# Designing a helical minibinder against A7UA95

A tryptophan, with two phenylalanines close by, marks one end of a long, mostly helical site on the protein with UniProt accession A7UA95.

Target sequence: ASLSLLSISDLVPDLQFIFFWMSNAIEILYFIQQKSPAYMQTIELMDDKAGSKESLLSATISANEEAMTILEEVIMYTFQQCVYYITKTLYVVLPGLLDCNPFGTEPSSEQCRRAAGVCVCAVCVMPEAVRRVVSVFQTTSDLLQQYQVHSEIQSQMFAYLFFFTNVSLFNQLIDKGPARGWFQRSRVLQIQASVKILLDWAKGAGHNHLAQKFFAKFCSTVTILASPPQQLSQMSWKALCAEHPSLKPVQLHRILTQYQLMAELGPLPIWQPSSEDEAYIYRTVDLLESFENH

Starting binder: SLRKRAEELIRKAQELLEKVEELIREAEEKGAPEEVEELLKEAEELAQAAKFLARLALIALERGDPELARLLLEAAKILLDLAEELIKRAERLLE

Predicted complex (target, then binder):
């Protein structure tokens, strides 16, 4: 399918069926879990005149455990299908966050005149690239609410989506950033502003804690890169590690190297890695993150 | 075929639900112990769940997802077999 056919709205009909199966499997699983102790107790209290009580109890226990196992497989299968469709769309739209300019866009005068009487919504002033990303998260939230998916499953889904966003953006910045000019300070400030729009969405949707936890590596990277030289040059390697625990030594070293190039700074003694970290700053196999490591 | 399995499970579930309804009326007429009514209520709920899972499997087949359909039918059969065993036990207790 073309990139224009990968918008989240084109996938909504398929996602609706998958969420429908998921939500019903969850309800039946919950039913079995809540009812099983009661009717097993009923069997245990029965008169065993026919000599078959223990056989019925054993069959009941076995059937309930097997049914719950299969229903858990259905839930996992449908969850993975949802994630597959959603992240397929995210993979296509996320790189646009690194190239867009959120400061230079004026809102449409017609849409903003209508909205100005009520509110100036972030969608009206949002670059297209940011809007596409936010739309994926918002559509996912709407579907989860529409199908009344259990809150724990909703949290797991958004945790994974923030993790996926984190890995995708971090890897592209590190891998392609030098060639694309993404480490230039004006570009970093634009990226920071775009990320803030997504983080504001997460806060408004009640997912701030998941974004803080699972989107941390990219956000830390941008925070460091956006720091004024006067402030960052006063922070030691140890202080930076303490403020940004999500960053591996090789990753922090690479980020500081790019910062030095763009800020026209020479090597700084206070950025010398600790002796424990010195062997790790050369581990290029650890530079990029895996989509498999959650 | 998986469609044929689904339709068979739905038919069987409906038969068991009709039998449960008959046994509930019999239990009320005979003043049967509370344990019999509880077995029959559980069998009814299991048969309804099995029927619903089998209908979901038909939808999965129409959408071209036989793996999902197979899982749903496996769960449906397990629940239906348990419902039938509870019904047989309830029948013995009513005699």
């Amino acid at each position: 399918a073309s990139l224009s056919l990968l918008s989240i709205s084109d996938l909504v009909p398929d996602l609706q069926f998958i969420f429908f199966w998921m939500s019903n499997a969850i309800e039946i699983l919950y039913f079995i879990q809540q009812k099983s102790p009661a009717y097993m107790q009923t069997i245990e209290l029965m008169d065993d005149k026919a000599g078959s009580k223990e056989s019925l109890l054993s069959a009941t226990i076995s059937a309930n455990e097997e049914a719950m196992t299969i229903l858990e497989e259905v839930i996992m299968y449908t969850f993975q299908q949802c994630v597959y469709y959603i992240t397929k769309t995210l993979y296509v739209v996320l790189p646009g966050l690194l190239d867009c300019n959120p400061f230079g866009t004026e809102p449409s005068s017609e849409q903003c005149r209508r909205a100005a009487g009520v509110c100036v919504c972030a969608v009206c002033v949002m670059p297209e690239a940011v809007r596409r990303v936010v739309s994926v998260f918002q559509t996912t939230s709407d579907l989860l609410q529409q199908y009344q998916v259990h809150s724990e499953i909703q949290s797991q889904m958004f945790a994974y989506l923030f993790f996926f966003t984190n890995v995708s953006l971090f890897n592209q910045l590190i891998d392609k950033g030098p060639a694309r000019g993404w480490f230039q300070r004006s570009r970093v400030l634009q990226i920071q502003a775009s990320v803030k729009i997504l983080l504001d969405w997460a806060k408004g949707a009640g997912h701030n804690h998941l974004a803080q936890k699972f989107f941390a590596k990219f956000c830390s990277t941008v925070t460091i890169l956006a720091s004024p030289p006067q402030q960052l040059s006063q922070m030691s390697w140890k202080a930076l590690c303490a403020e940004h625990p999500s960053l591996k030594p090789v990753q922090l070293h690479r980020i500081l190297t790019q910062y030095q190039l763009m800020a026209e700074l020479g090597p700084l003694p206070i950025w010398q890695p600790s002796s424990e970290d010195e062997a790790y700053i050369y581990r290029t196999v650890d530079l990029l993150e895996s989509f498999e490591n959650h | 075929s998986l469609r044929k399995r689904a339709e068979e499970l739905i038919r069987k579930a409906q038969e068991l639900l009709e039998k449960v309804e008959e046994l509930i009326r019999e239990a009320e007429e005979k003043g049967a112990p509370e344990e019999v009514e509880e077995l029959l209520k559980e069998a009814e709920e299991l048969a309804q769940a099995a029927k619903f899972l089998a209908r979901l499997a038909l939808i999965a087949l129409e959408r071209g997802d036989p793996e999902l359909a197979r899982l749903l039918l496996e769960a449906a059969k397990i629940l239906l077999d348990l419902a039938e065993e509870l019904i047989k036990r309830a029948e013995r207790l009513l005699e």

The 95-residue binder laid its second and third helices along the site, surrounding that tryptophan, target Trp21, with its own Leu56, Ile59, Ala60, Arg63 and Leu68. Each variant added mutations to the working design, the best binder so far. All structures and effects on binding were computed, not measured.

1. The first variant combined p.Arg63Trp and p.Arg89Glu. Predicted outcome: a large gain of affinity. In helix 2, Trp63 replaced a salt bridge to target Asp14 with a hydrogen bond and added packing against target Asp14 and Ile18. In helix 3, Glu89 kept the arginine's contacts with target Met46, Ser52 and Leu56 despite the reversed charge. Neither mutation could be credited alone, and both were carried forward.

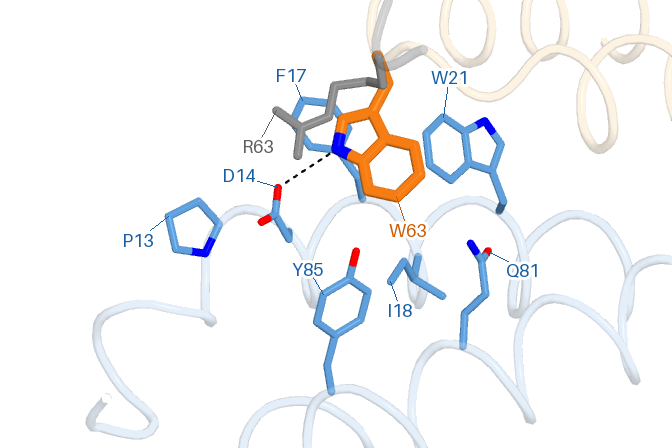
The p.Arg63Trp mutation, with the old side chain gray, the new one orange, and target residues including Asp14, Ile18 and Trp21 blue. Only one of the repeated predictions is pictured each time, with dashes for its possible hydrogen bonds; the discussion ignores those that don't recur across predictions.

2. Compared with the working design, p.Trp63Arg with p.Glu85Leu was predicted to preserve affinity. Arg63 regained its salt bridge but lost target Ile18, while Leu85 in helix 3 settled against target Leu56, which the glutamate had only grazed. Either the effects offset each other or both were small. The working design stayed.

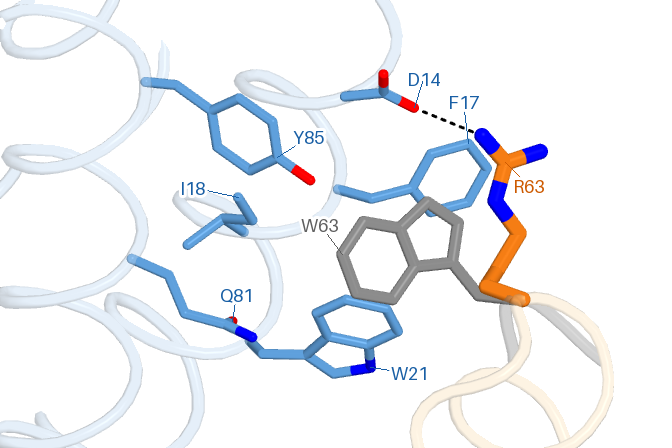
The p.Trp63Arg mutation beside target Asp14, Phe17 and Trp21.

3. In the model, p.Trp63Arg with p.Leu82Met seemed strongly unfavorable to binding. Met82, in helix 3, kept target Ala63 but exchanged target Thr60 for Asn64, and binder Glu42 lost its hydrogen bond to target Thr42. Since Arg63 had been tolerated in variant 2, the flexible methionine was the likelier cause. The pair was dropped.

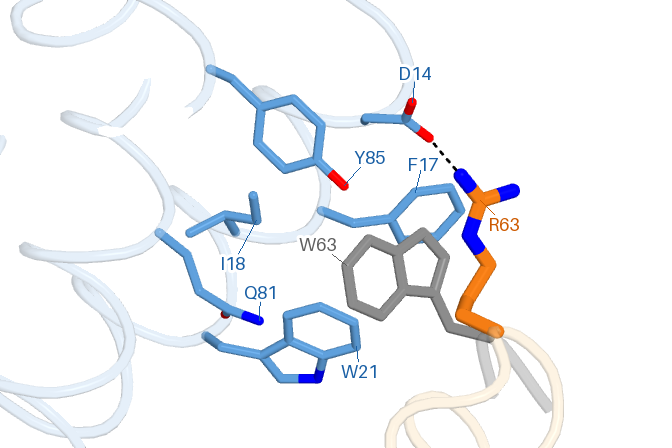
The p.Trp63Arg mutation with target Asp14, Ile18 and Trp21.

4. Once p.Phe52Trp and p.Trp63Arg were introduced, the predicted interaction remained about as strong. Trp52, in helix 2, still lay against target Asn24 and Ile28 and added a hydrogen bond to that asparagine, which a phenyl ring cannot offer. Alongside the restored salt bridge, this brought no net benefit, and neither mutation was kept.

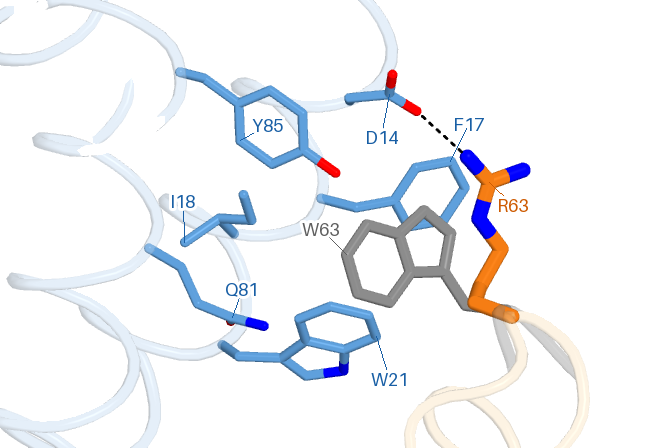
Target Phe17, Ile18 and Trp21 around p.Trp63Arg.

5. For p.Trp63Arg with p.Leu82Ile, the prediction was a loss of affinity. Ile82 reached target Tyr39 and Asn64 but, like methionine, let go of target Thr60, and binder Glu42 again lost its hydrogen bond. A side chain branched near the backbone may have fitted this spot poorly. The working design was unchanged.

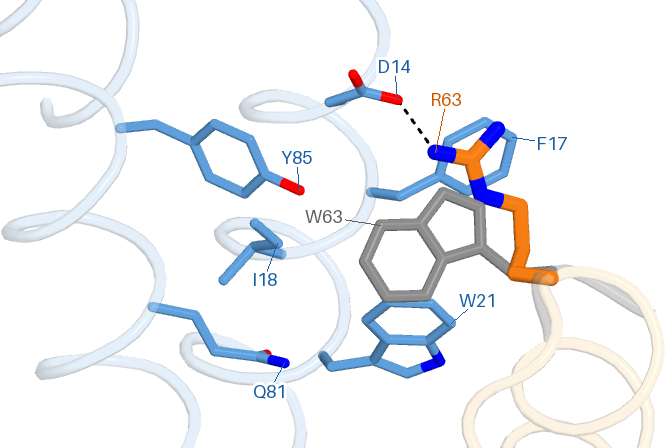
The p.Trp63Arg mutation near target Asp14, Trp21 and Gln81.

6. Together, p.Leu56Phe and p.Trp63Arg were predicted to reduce affinity. Phe56, in helix 2, added contact with target Asn24 but lost the backbone hydrogen bond to target Trp21, and this time Arg63 did not touch that tryptophan. The rigid ring may have crowded an already aromatic patch. Both mutations were discarded.

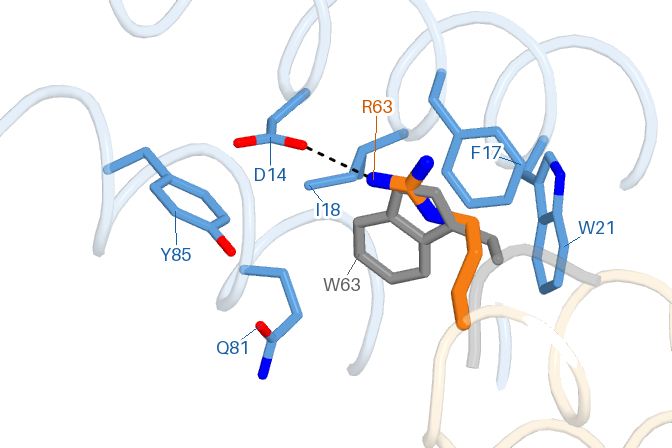
A view of p.Trp63Arg with target Asp14, Phe17 and Trp21.

7. Placed in the working design, p.Trp63Arg with p.Leu82Trp seemed slightly favorable to modelled binding. Trp82 held target Thr60 and Ala63 while extending to target Ile32, Tyr39 and Asn64. Variants 3 and 5 differed from this one only at position 82, so tryptophan outperformed methionine and isoleucine, perhaps because its broad ring reached new neighbors without abandoning old ones. Both mutations were adopted.

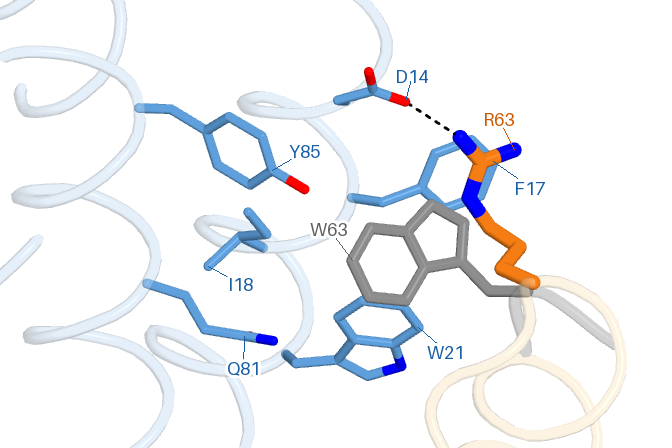
The p.Trp63Arg mutation among target Asp14, Phe17 and Ile18.

8. With p.Trp82Leu and p.Glu85Tyr introduced, the computed interaction probably weakened. Tyr85 rested on target Leu56 and Ala59, but Leu82 gave up target Ile32, Tyr39 and Asn64, and binder Glu67 sat near the similarly charged target Glu73. The tyrosine's packing may not have covered those costs. Neither mutation was retained.

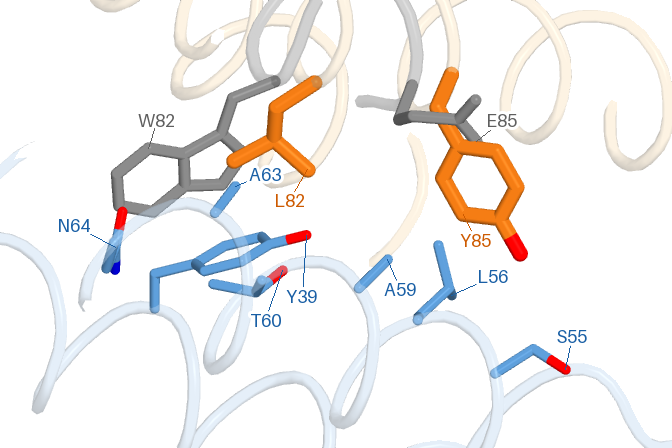
The p.Trp82Leu and p.Glu85Tyr mutations with target Tyr39, Leu56, Ala59 and Thr60.

9. This variant carried p.Phe52Trp, p.Glu74Arg and p.Trp82Leu. Predicted outcome: essentially no change in affinity. Trp52 again hydrogen-bonded to target Asn24, and Arg74 in helix 3 leaned on target Ile70 as the glutamate had. Leu82 covered less surface, but binder Leu71 and Leu79 recovered contacts with target Ile70 and Ala67, possibly compensating. The working design stayed.

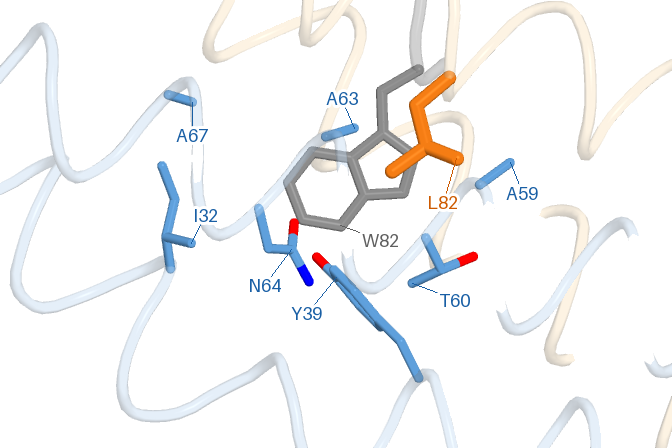
The p.Trp82Leu mutation beside target Ile32, Tyr39 and Asn64.

10. The pair p.Phe52Tyr and p.Trp82Leu was predicted to preserve affinity. Tyr52 hydrogen-bonded to target Asn24 and touched target Ile28, while Leu82 retreated to target Thr60 and Ala63. A small gain may have balanced a small loss, and the pair was not kept.

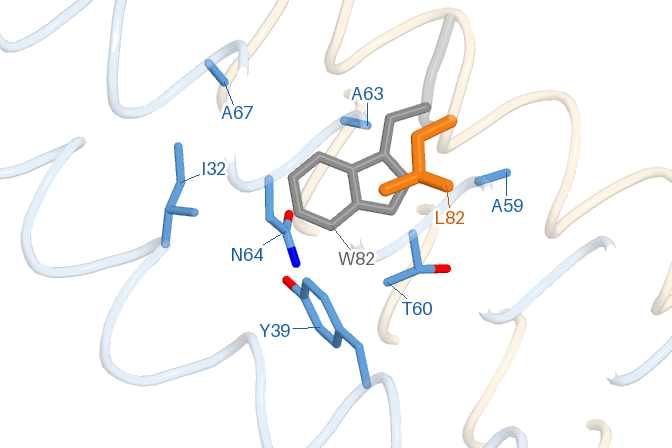
Target Thr60, Ala63 and Ala67 around p.Trp82Leu.

11. In the model, p.Ile59Trp with p.Trp82Leu seemed slightly unfavorable to binding. Trp59, in helix 2, stayed on target Trp21 but traded target Phe17 for Phe20. Leu82 made the same contacts as in variants 9 and 10, hinting that the bulk at 59 was no help, though its effect was not isolated. Both were dropped.

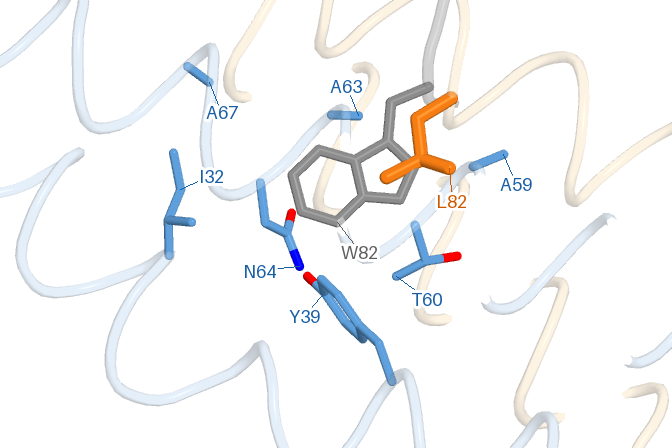
The p.Trp82Leu mutation with target Ile32, Thr60 and Ala63.

12. Once p.Glu42Tyr, p.Phe52Trp and p.Glu85Leu were introduced, the predicted interaction strengthened. Tyr42, in helix 2, gave up the hydrogen bond to target Thr42 and lay against target Lys35 and Tyr39. Trp52 hydrogen-bonded to target Asn24 and reached target Phe20, while Leu85 covered target Leu56 and Ala59. Broader nonpolar packing plausibly helped, but the credit could not be divided. All three joined the working design.

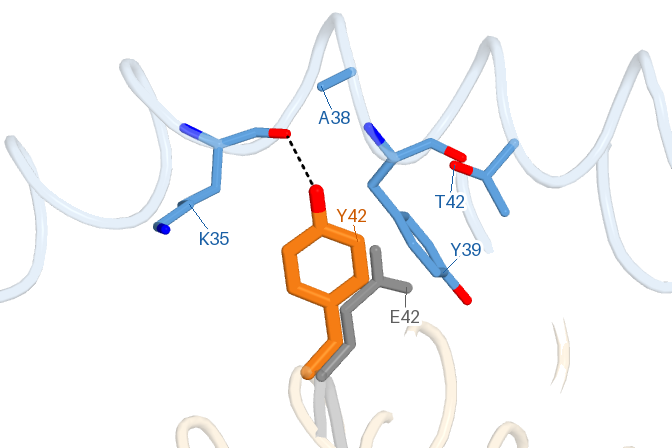
The p.Glu42Tyr mutation beside target Lys35, Ala38, Tyr39 and Thr42.

13. For p.Trp52Thr, p.Leu56Ile and p.Glu89Trp, the prediction was a large loss of affinity. Thr52 scarcely reached target Asn24, Ile56 lacked the backbone hydrogen bond to target Trp21, and both lost target Phe20. Trp89 gained target Met46 and Lys53 but no longer hydrogen-bonded to target Ser52. Putting two beta-branched residues, generally poorer helix formers, into helix 2 may also have hurt. None was kept.

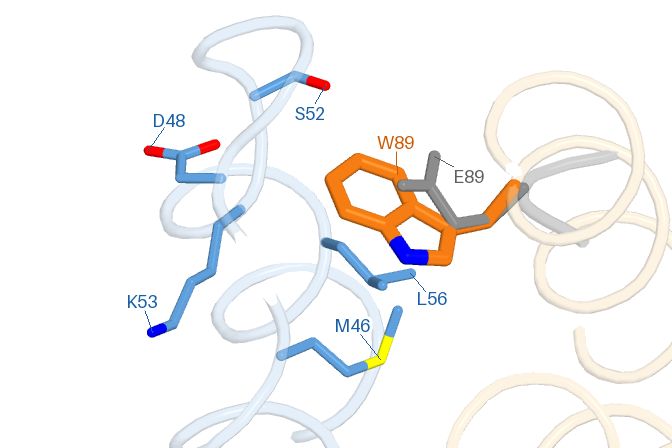
The p.Glu89Trp mutation with target Met46, Ser52, Lys53 and Leu56.

14. On its own, p.Arg63Tyr was predicted to preserve affinity. Tyr63 replaced the salt bridge to target Asp14 with a hydrogen bond and still rested on target Phe17 and Trp21, suggesting that positive charge was dispensable here. The working design kept its arginine.

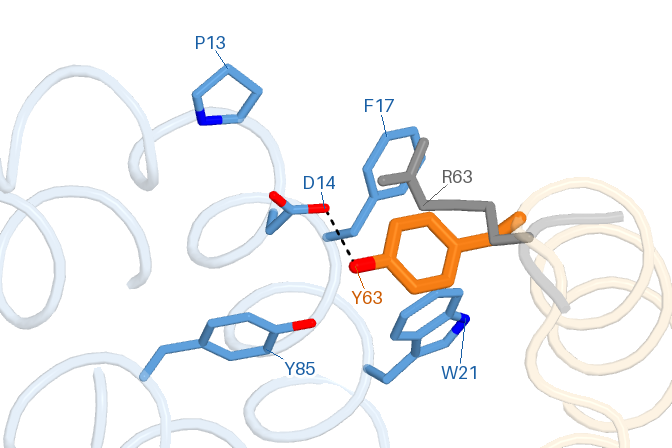
The p.Arg63Tyr mutation near target Asp14, Phe17 and Trp21.

The best design overall was variant 12, predicted to bind far better than the start. It carried p.Glu42Tyr, p.Phe52Trp, p.Leu82Trp, p.Glu85Leu and p.Arg89Glu.

Final binder: SLRKRAEELIRKAQELLEKVEELIREAEEKGAPEEVEELLKYAEELAQAAKWLARLALIALERGDPELARLLLEAAKILLDWAELLIKEAERLLE

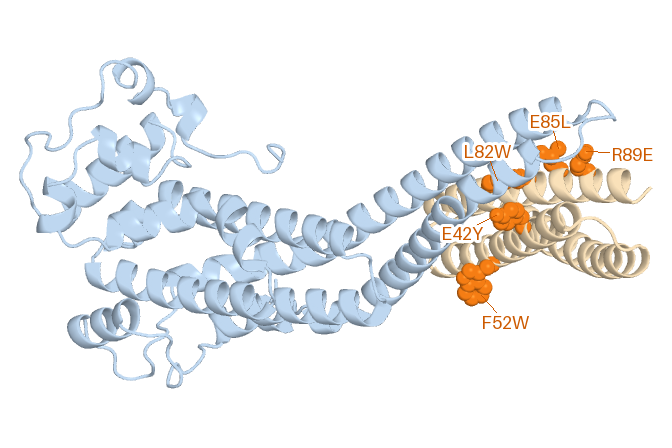
The final complex, with the target pale blue, the binder pale orange, and side chains that differ from the start as orange spheres.

Around target Trp21, the predictions favored keeping binder Leu56 and Ile59, with Ala60 and Leu68 completing the cluster. Binder position 63 accepted arginine, tyrosine or tryptophan, each able to lie on the aromatic patch and make a polar contact with target Asp14. Position 52 suited an aromatic ring against target Asn24, although adding a hydrogen bond there did not reliably help.

Farther along the binder, the predictions favored tryptophan at 82, spanning target Ile32 and Thr60, with leucine a close alternative. Tyr42, Leu85 and Glu89 belonged to successful combinations but were never tested alone. The choices to avoid were methionine or isoleucine at 82 and, on the evidence of combined mutations, phenylalanine or isoleucine at 56, threonine at 52, and possibly tryptophan at 59 or 89.